# Mutating a helical minibinder against a YecA family protein

An arginine on a helix of the target, a YecA family protein from Pseudomonadota, plays a double role: it offers the starting 64-residue minibinder both a charge to pair with and a surface to pack against. All structures and outcomes described here are computed, not measured.

Target: MSSSTALPDFDSLSNLFIQIGALGSPSELHGTLCGFLTAGRRWSTDDWLKQSAQLLDIDVPESAQAKTALAQLYDVTLRQLEEGVFEFTLIVPDDDYAVAQRSQALGSWCYGFLHGYGMGGGQVDENLDEDARESIQDLSRFTQLSDMALEEQESDEADLMELLEYVRVVAIMLFTACNQQEQPVNPNRTLH

Starting binder: ESLIQQLIRHIAKEKAKELGLTDEEFENIIKKVFKKYDEKGGLSLSEADEIFDKYAEEVLKKKQ

Here is the predicted structure of the unmutated complex.
Amino acid sequence: MSSSTALPDFDSLSNLFIQIGALGSPSELHGTLCGFLTAGRRWSTDDWLKQSAQLLDIDVPESAQAKTALAQLYDVTLRQLEEGVFEFTLIVPDDDYAVAQRSQALGSWCYGFLHGYGMGGGQVDENLDEDARESIQDLSRFTQLSDMALEEQESDEADLMELLEYVRVVAIMLFTACNQQEQPVNPNRTLH
Amino acid sequence: ESLIQQLIRHIAKEKAKELGLTDEEFENIIKKVFKKYDEKGGLSLSEADEIFDKYAEEVLKKKQ
Repeated sequence: MSSSTALPDFDSLSNLFIQIGALGSPSELHGTLCGFLTAGRRWSTDDWLKQSAQLLDIDVPESAQAKTALAQLYDVTLRQLEEGVFEFTLIVPDDDYAVAQRSQALGSWCYGFLHGYGMGGGQVDENLDEDARESIQDLSRFTQLSDMALEEQESDEADLMELLEYVRVVAIMLFTACNQQEQPVNPNRTLH
Repeated sequence: ESLIQQLIRHIAKEKAKELGLTDEEFENIIKKVFKKYDEKGGLSLSEADEIFDKYAEEVLKKKQ
């Protein structure tokens, strides 16, 4: 099988959410899953289906297509986090969306990540070194993007791309620190 | 203001409300923060917080 069993993109998950009656953000769901996995938690497929339904405030979907899509989200996300910096991507709207929408989705992703990390029993003071704790603080600051009324500027695309890359690398570093017991490269030293 | 600067402003505004800074005081401080931003070619959110805090502390001391 090629590794192109690809992460469902934002539009695919948005369409799925409409079909199953969920009103939440695909970016928030993906972030929540990443945070939960980072905390060290793992689910069976059945448990993940129940957990995603609870997160989306719906009944567990009966559609085989919906179940498969959610199962793929879980499996591909975990594989990407385990494979690290060259595989893992965030589920956010692509470049065809306005910077404001993409920025708000990044905020939702970060909110989800922190929520999922807490749900998984992740601890900040005792499990993470100082650089990792600072990264968590940055994610907390980025959640503010979801509520901001953003004005368009010429530099916004470059800023957003830097934020997206920073968050991506932080997620991988935190996952590795909490799951594989390897010492990750600290992304804070390579960002503004 | 760029995306990063808008985020810096948003975070700082909430802190200014907690500290009791007037809108005029806030705008003067944030202008100084953004001057540092331009001088350094950008600031991290942590750096912006520290610079804001220093200027805010100076303003609050003068009110005593």

That arginine, R141, pairs with binder D49 and touches I11 and L45. Along the binder's first helix, L3, I4 and L7 cover a nonpolar patch including target F142, L145, L150 and L163, while the helix's start hydrogen-bonds to target D156 and D159. Below, residues numbered up to 64 are the binder's, and higher numbers are the target's. Each round is compared with the parent sequence, the best design so far.

## 1. S2L and L7F

These mutations are predicted to weaken binding greatly. Leucine cannot make the S2 hydrogen bond to D159, and phenylalanine adds bulk against F142, L145 and M148. The variant has no reliable placement, leaving the cause uncertain.

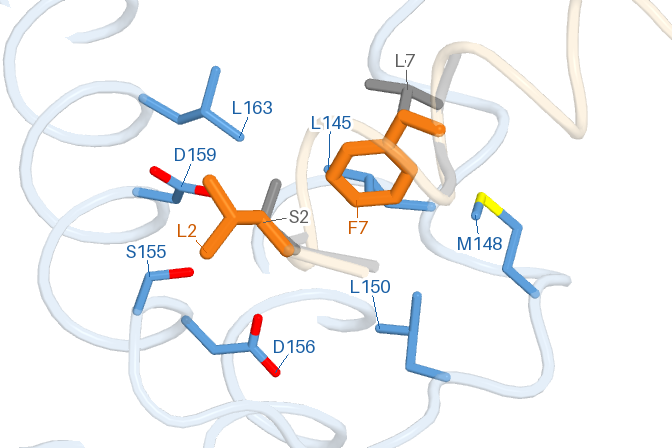
L7F and S2L, overlaid on the parent's pose near target L145, M148 and D159, with old side chains gray, new ones orange and target residues blue. In every panel, a dashed line is a polar contact in that particular model; the text follows the consensus of the predictions, so the two can differ.

## 2. L3M and D49I

The modelled interaction gets weaker. Methionine replaces the branched leucine lying against L150 and L160, and isoleucine removes the charge that paired with R141. Either could matter, but the new contacts cannot be determined.

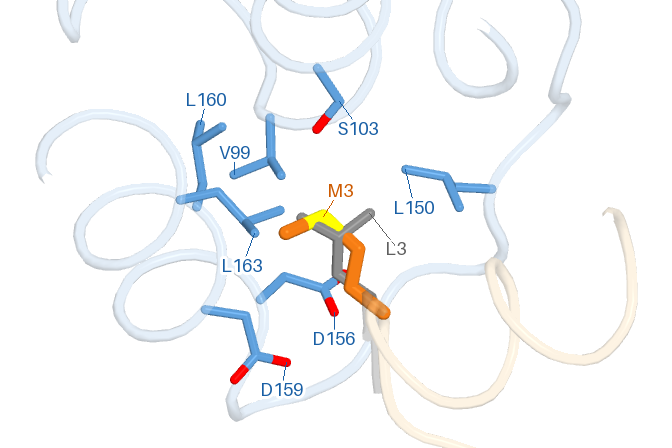
L3M near target L150, D156, D159 and L160.

## 3. L3F and Q6L

This variant is predicted to bind more weakly, and its position is uncertain. A ring may crowd the L3 site, while leucine lacks the amide with which Q6 hydrogen-bonds to the E151 backbone.

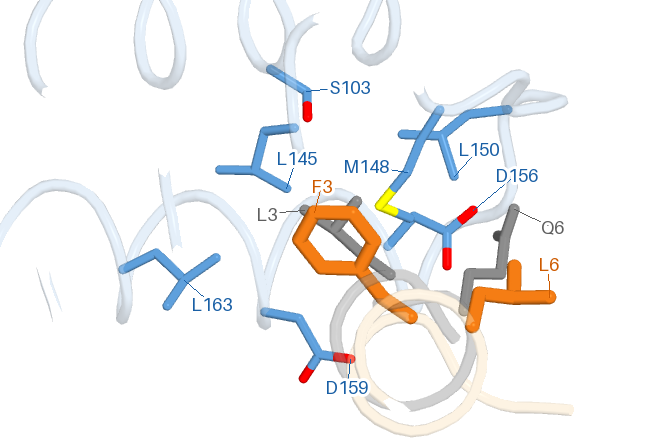
L3F and Q6L near target M148, L150 and D159.

## 4. Q5K and I11L

The pair is predicted to strengthen binding and enters the parent sequence. Position 5 makes no consistent target contact before or after. L11 keeps the packing on R141 but leaves Q144; elsewhere, L3 reaches S103 and the D49 salt bridge disappears. These contacts do not explain the gain, though leucine generally suits helices better than isoleucine.

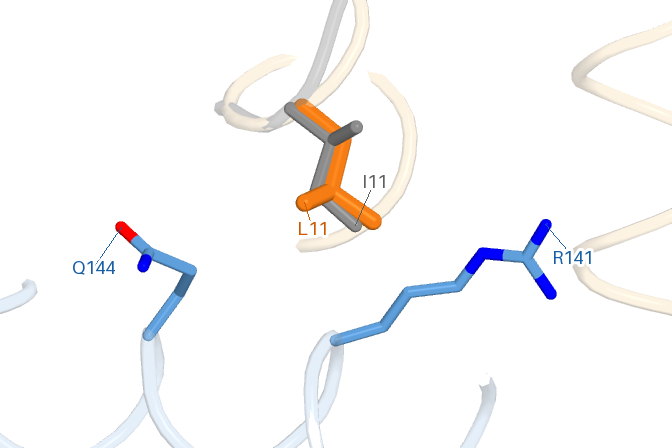
I11L beside target R141 and Q144.

## 5. Q6E and L11Y

Predicted binding becomes much weaker, with no dependable pose. Glutamate cannot donate the Q6 hydrogen bond and would bring negative charge near E151. Tyrosine may also be too large for L11's place against R141.

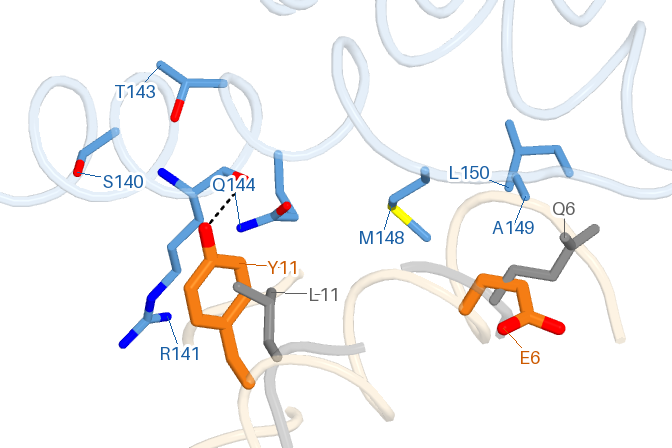
Q6E and L11Y near target R141, Q144 and L150.

## 6. S2Q and S46T

The modelled interaction weakens. Q2, like the serine in this parent, only grazes the region around D159. T46, in the third helix, turns glancing contacts with E134 and R141 into hydrogen bonds, so the contacts do not account for the loss.

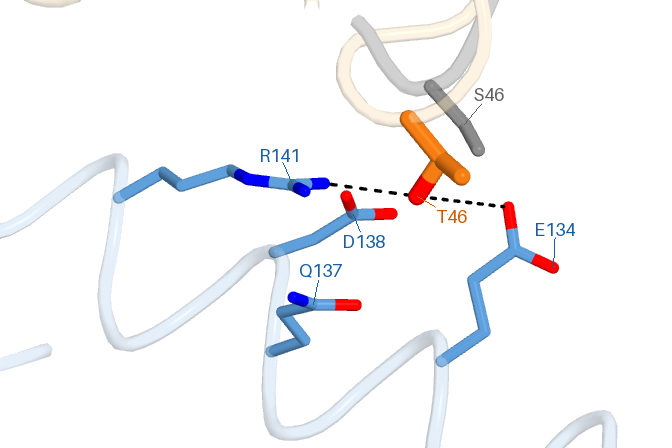
S46T near target E134 and R141.

## 7. L3Y and S46K

Together these are predicted to weaken binding. Y3 hydrogen-bonds to S103 and reaches L163, and K46 forms a salt bridge with E134. However, the backbone hydrogen bonds from positions 3 and 4 to the target's aspartates vanish, as does the H10 bond to Q144. The larger ring may displace the start of the helix.

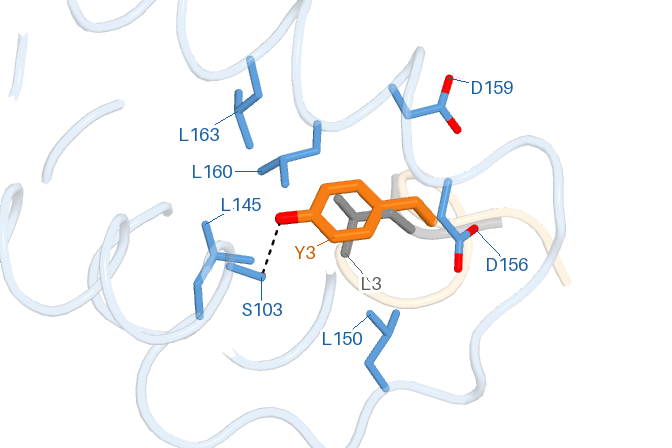
L3Y among target S103, D156, D159 and L163.

## 8. I4Q and L45I

This variant is predicted to bind far more weakly, and no trustworthy pose emerges. Glutamine puts a polar group where I4 packed on L163, and isoleucine moves the branch point of the side chain covering R141 and F142. Both could disturb nonpolar packing.

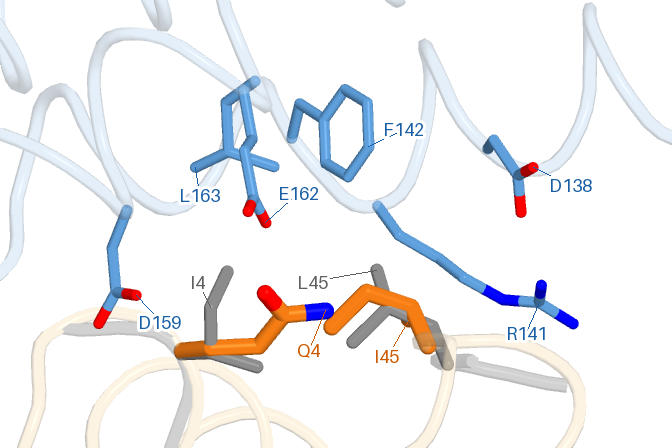
L45I and I4Q near target R141, F142 and L163.

## 9. L7F and S46K

The modelled interaction gets stronger, and both mutations are carried forward. F7 keeps the leucine's contacts with F142 and L145 and adds R141 and M148, plausibly filling the patch better. K46 pairs with E130 and lies against E134, a sensible match for these acidic residues. Binder I4 and Y37 also gain contacts with L191, in the target's C-terminal tail.

Each mutation appeared earlier in a losing pair, so a setback need not condemn both partners. Their separate contributions remain unknown.

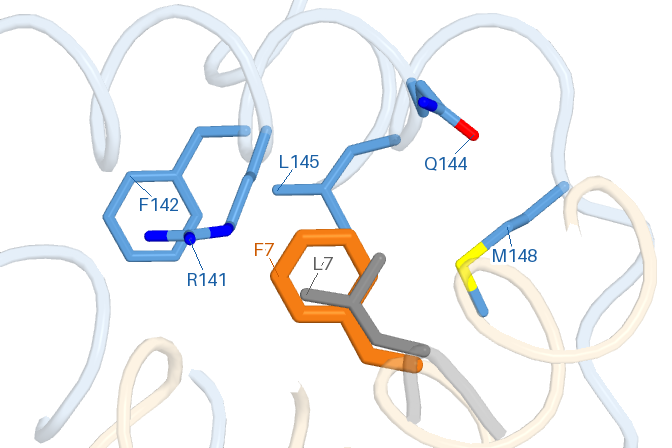
L7F against target R141, F142, L145 and M148.

## 10. Q6H and Y37L

Binding is predicted to weaken sharply. H6 trades L150 and E151 for M148 and the A149 backbone. In the second helix, Y37 had packed against and hydrogen-bonded to L191 and H192; the shorter leucine, lacking a hydroxyl, holds neither. I4, L43 and S44 also lose tail contacts, suggesting that the tyrosine helps secure that segment.

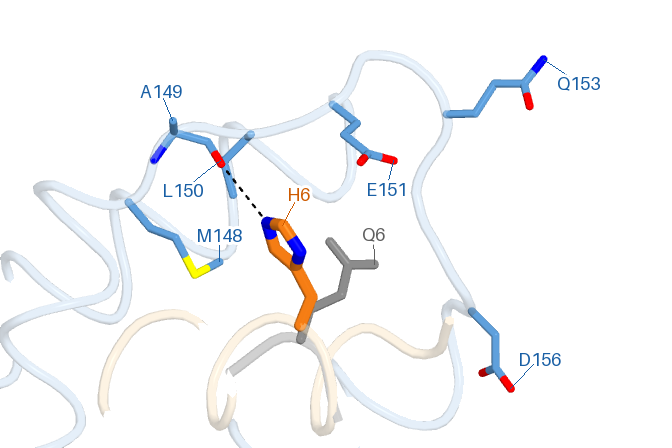
Q6H near target M148, A149, L150 and E151.

## 11. I4Q and L43Y

The modelled interaction is far weaker, and the binder cannot be placed with confidence. I4Q again makes a nonpolar contact polar, this time beside both L163 and L191. Tyrosine at loop position 43 might disturb the backbone-to-backbone hydrogen bond with L191.

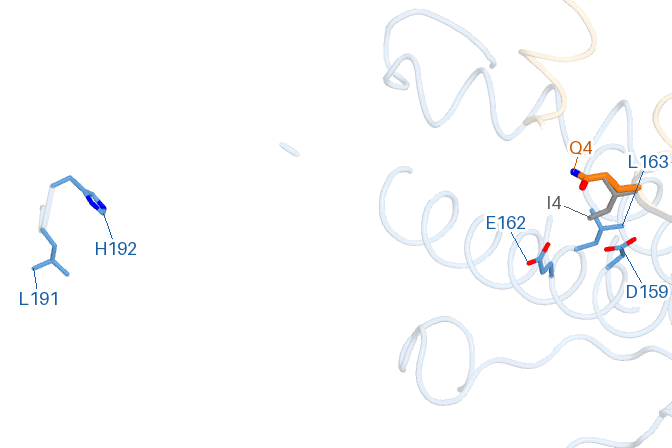
I4Q near target D159, L163 and L191.

## 12. I4L and L45F

These mutations are predicted to weaken binding. L4 retains D159 and L163, while F45 retains R141 and F142 and reaches L163. Both lose L191, and Y37 loses its hydrogen bonds to the tail. Side-chain shape therefore seems to matter here, beyond hydrophobicity alone.

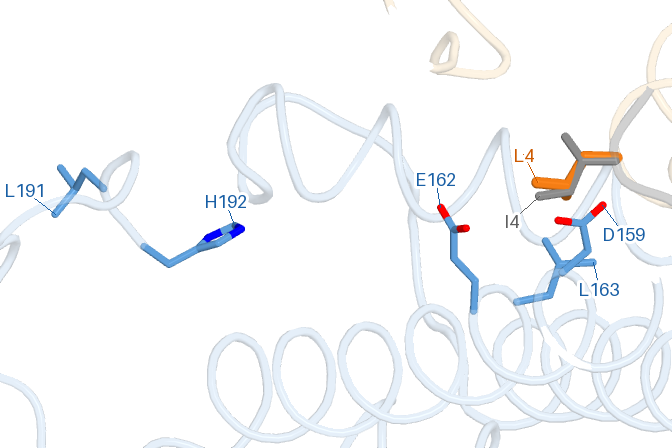
I4L near target D159, L163 and L191.

## 13. L3M and L45A

The variant is predicted to bind much more weakly. M3 keeps most of the leucine's packing but loses L163 and the backbone bond to D159. A45 only brushes D138 and R141, probably leaving a gap where leucine met R141, F142 and L191. The I4 contact with L191 and the Y37 hydrogen bonds also disappear.

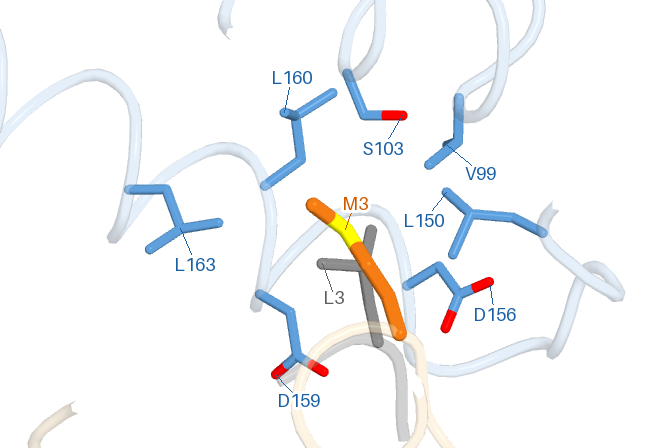
L3M near target L150, D156, D159 and L163.

## 14. F7L and L45I

Predicted binding weakens. Restoring leucine at position 7 gives up R141 and M148. I45 still covers R141 and F142 but misses L191, and the I4 packing and Y37 hydrogen bonds to the tail are lost again. A new salt bridge from K46 to E134 evidently does not compensate.

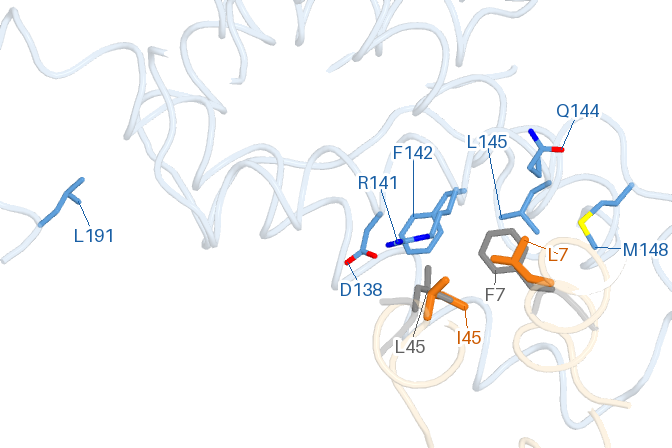
F7L and L45I near target R141, F142, M148 and L191.

## 15. E14Q and Y55H

The variant is predicted to bind more tightly and becomes the parent sequence. Position 14 only skims Q144 in either form, and position 55 has no lasting target contact. H10, however, gains a hydrogen bond to D147. Removing a nearby negative charge may favor that bond, but the pair does not isolate this effect.

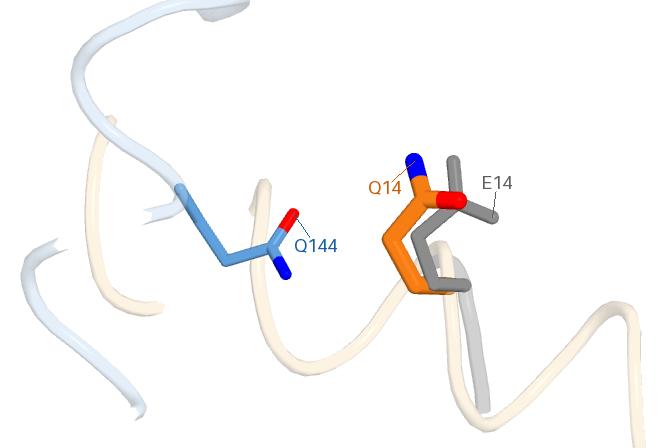
E14Q beside target Q144.

## 16. H10D and S44Q

The modelled interaction gets weaker. D10 keeps M148 and hydrogen-bonds to Q144 but loses D147, whose negative charge may repel it. Q44 packs on R189 as serine did. Elsewhere, K46 loses E130 and E134, and Y37 loses its hydrogen bond to L191.

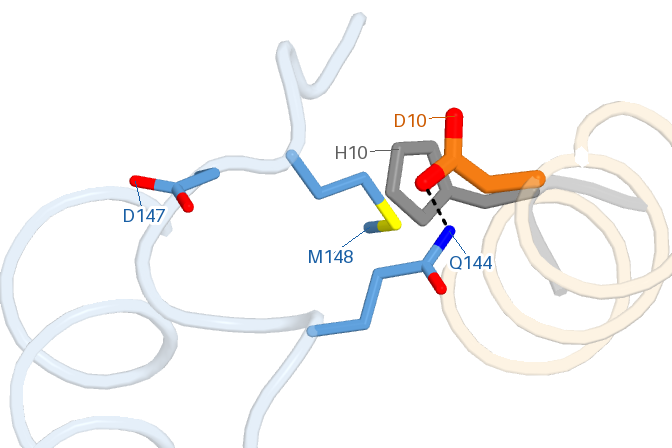
H10D near target Q144, D147 and M148.

## What the target wants from a binder

The best design comes from round 15 and carries Q5K, L7F, I11L, E14Q, S46K and Y55H. It is predicted to bind far more tightly than the starting binder, with a confidently modelled interface.

Final binder: ESLIKQFIRHLAKQKAKELGLTDEEFENIIKKVFKKYDEKGGLSLKEADEIFDKHAEEVLKKKQ

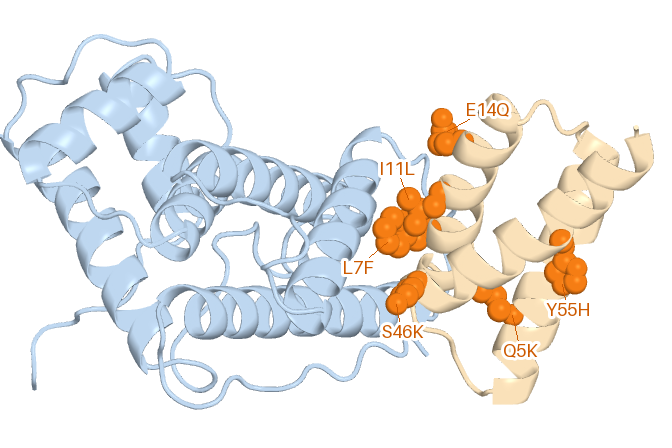
The final complex, with the target pale blue, the binder pale orange and side chains that differ from the start as orange spheres.

Because mutations came in pairs, individual preferences are inferences. The predictions favor a closely fitted nonpolar core: L3 against L150 and L160, I4 against L163 and L191, an aromatic F7 over F142, L145 and M148, and L11 and L45 along R141.

Around that core, they favor polar groups matched to the target. S2 and the backbone at positions 3 and 4 bond to D159, Q6 to the E151 backbone, and H10 to D147. K46 pairs with E130, and D49 with R141, although round 4 improved while losing the latter bridge. Y37 and the L43 backbone hold the target's tail.

The predictions argue against replacing the leucines at positions 3 and 45, making position 4 polar, removing the hydrogen-bond donors at 6 and 37, or placing acidic side chains near E151 and D147. Above all, they disfavor gaining a local contact at the expense of the helix's backbone bonds or the hold on L191.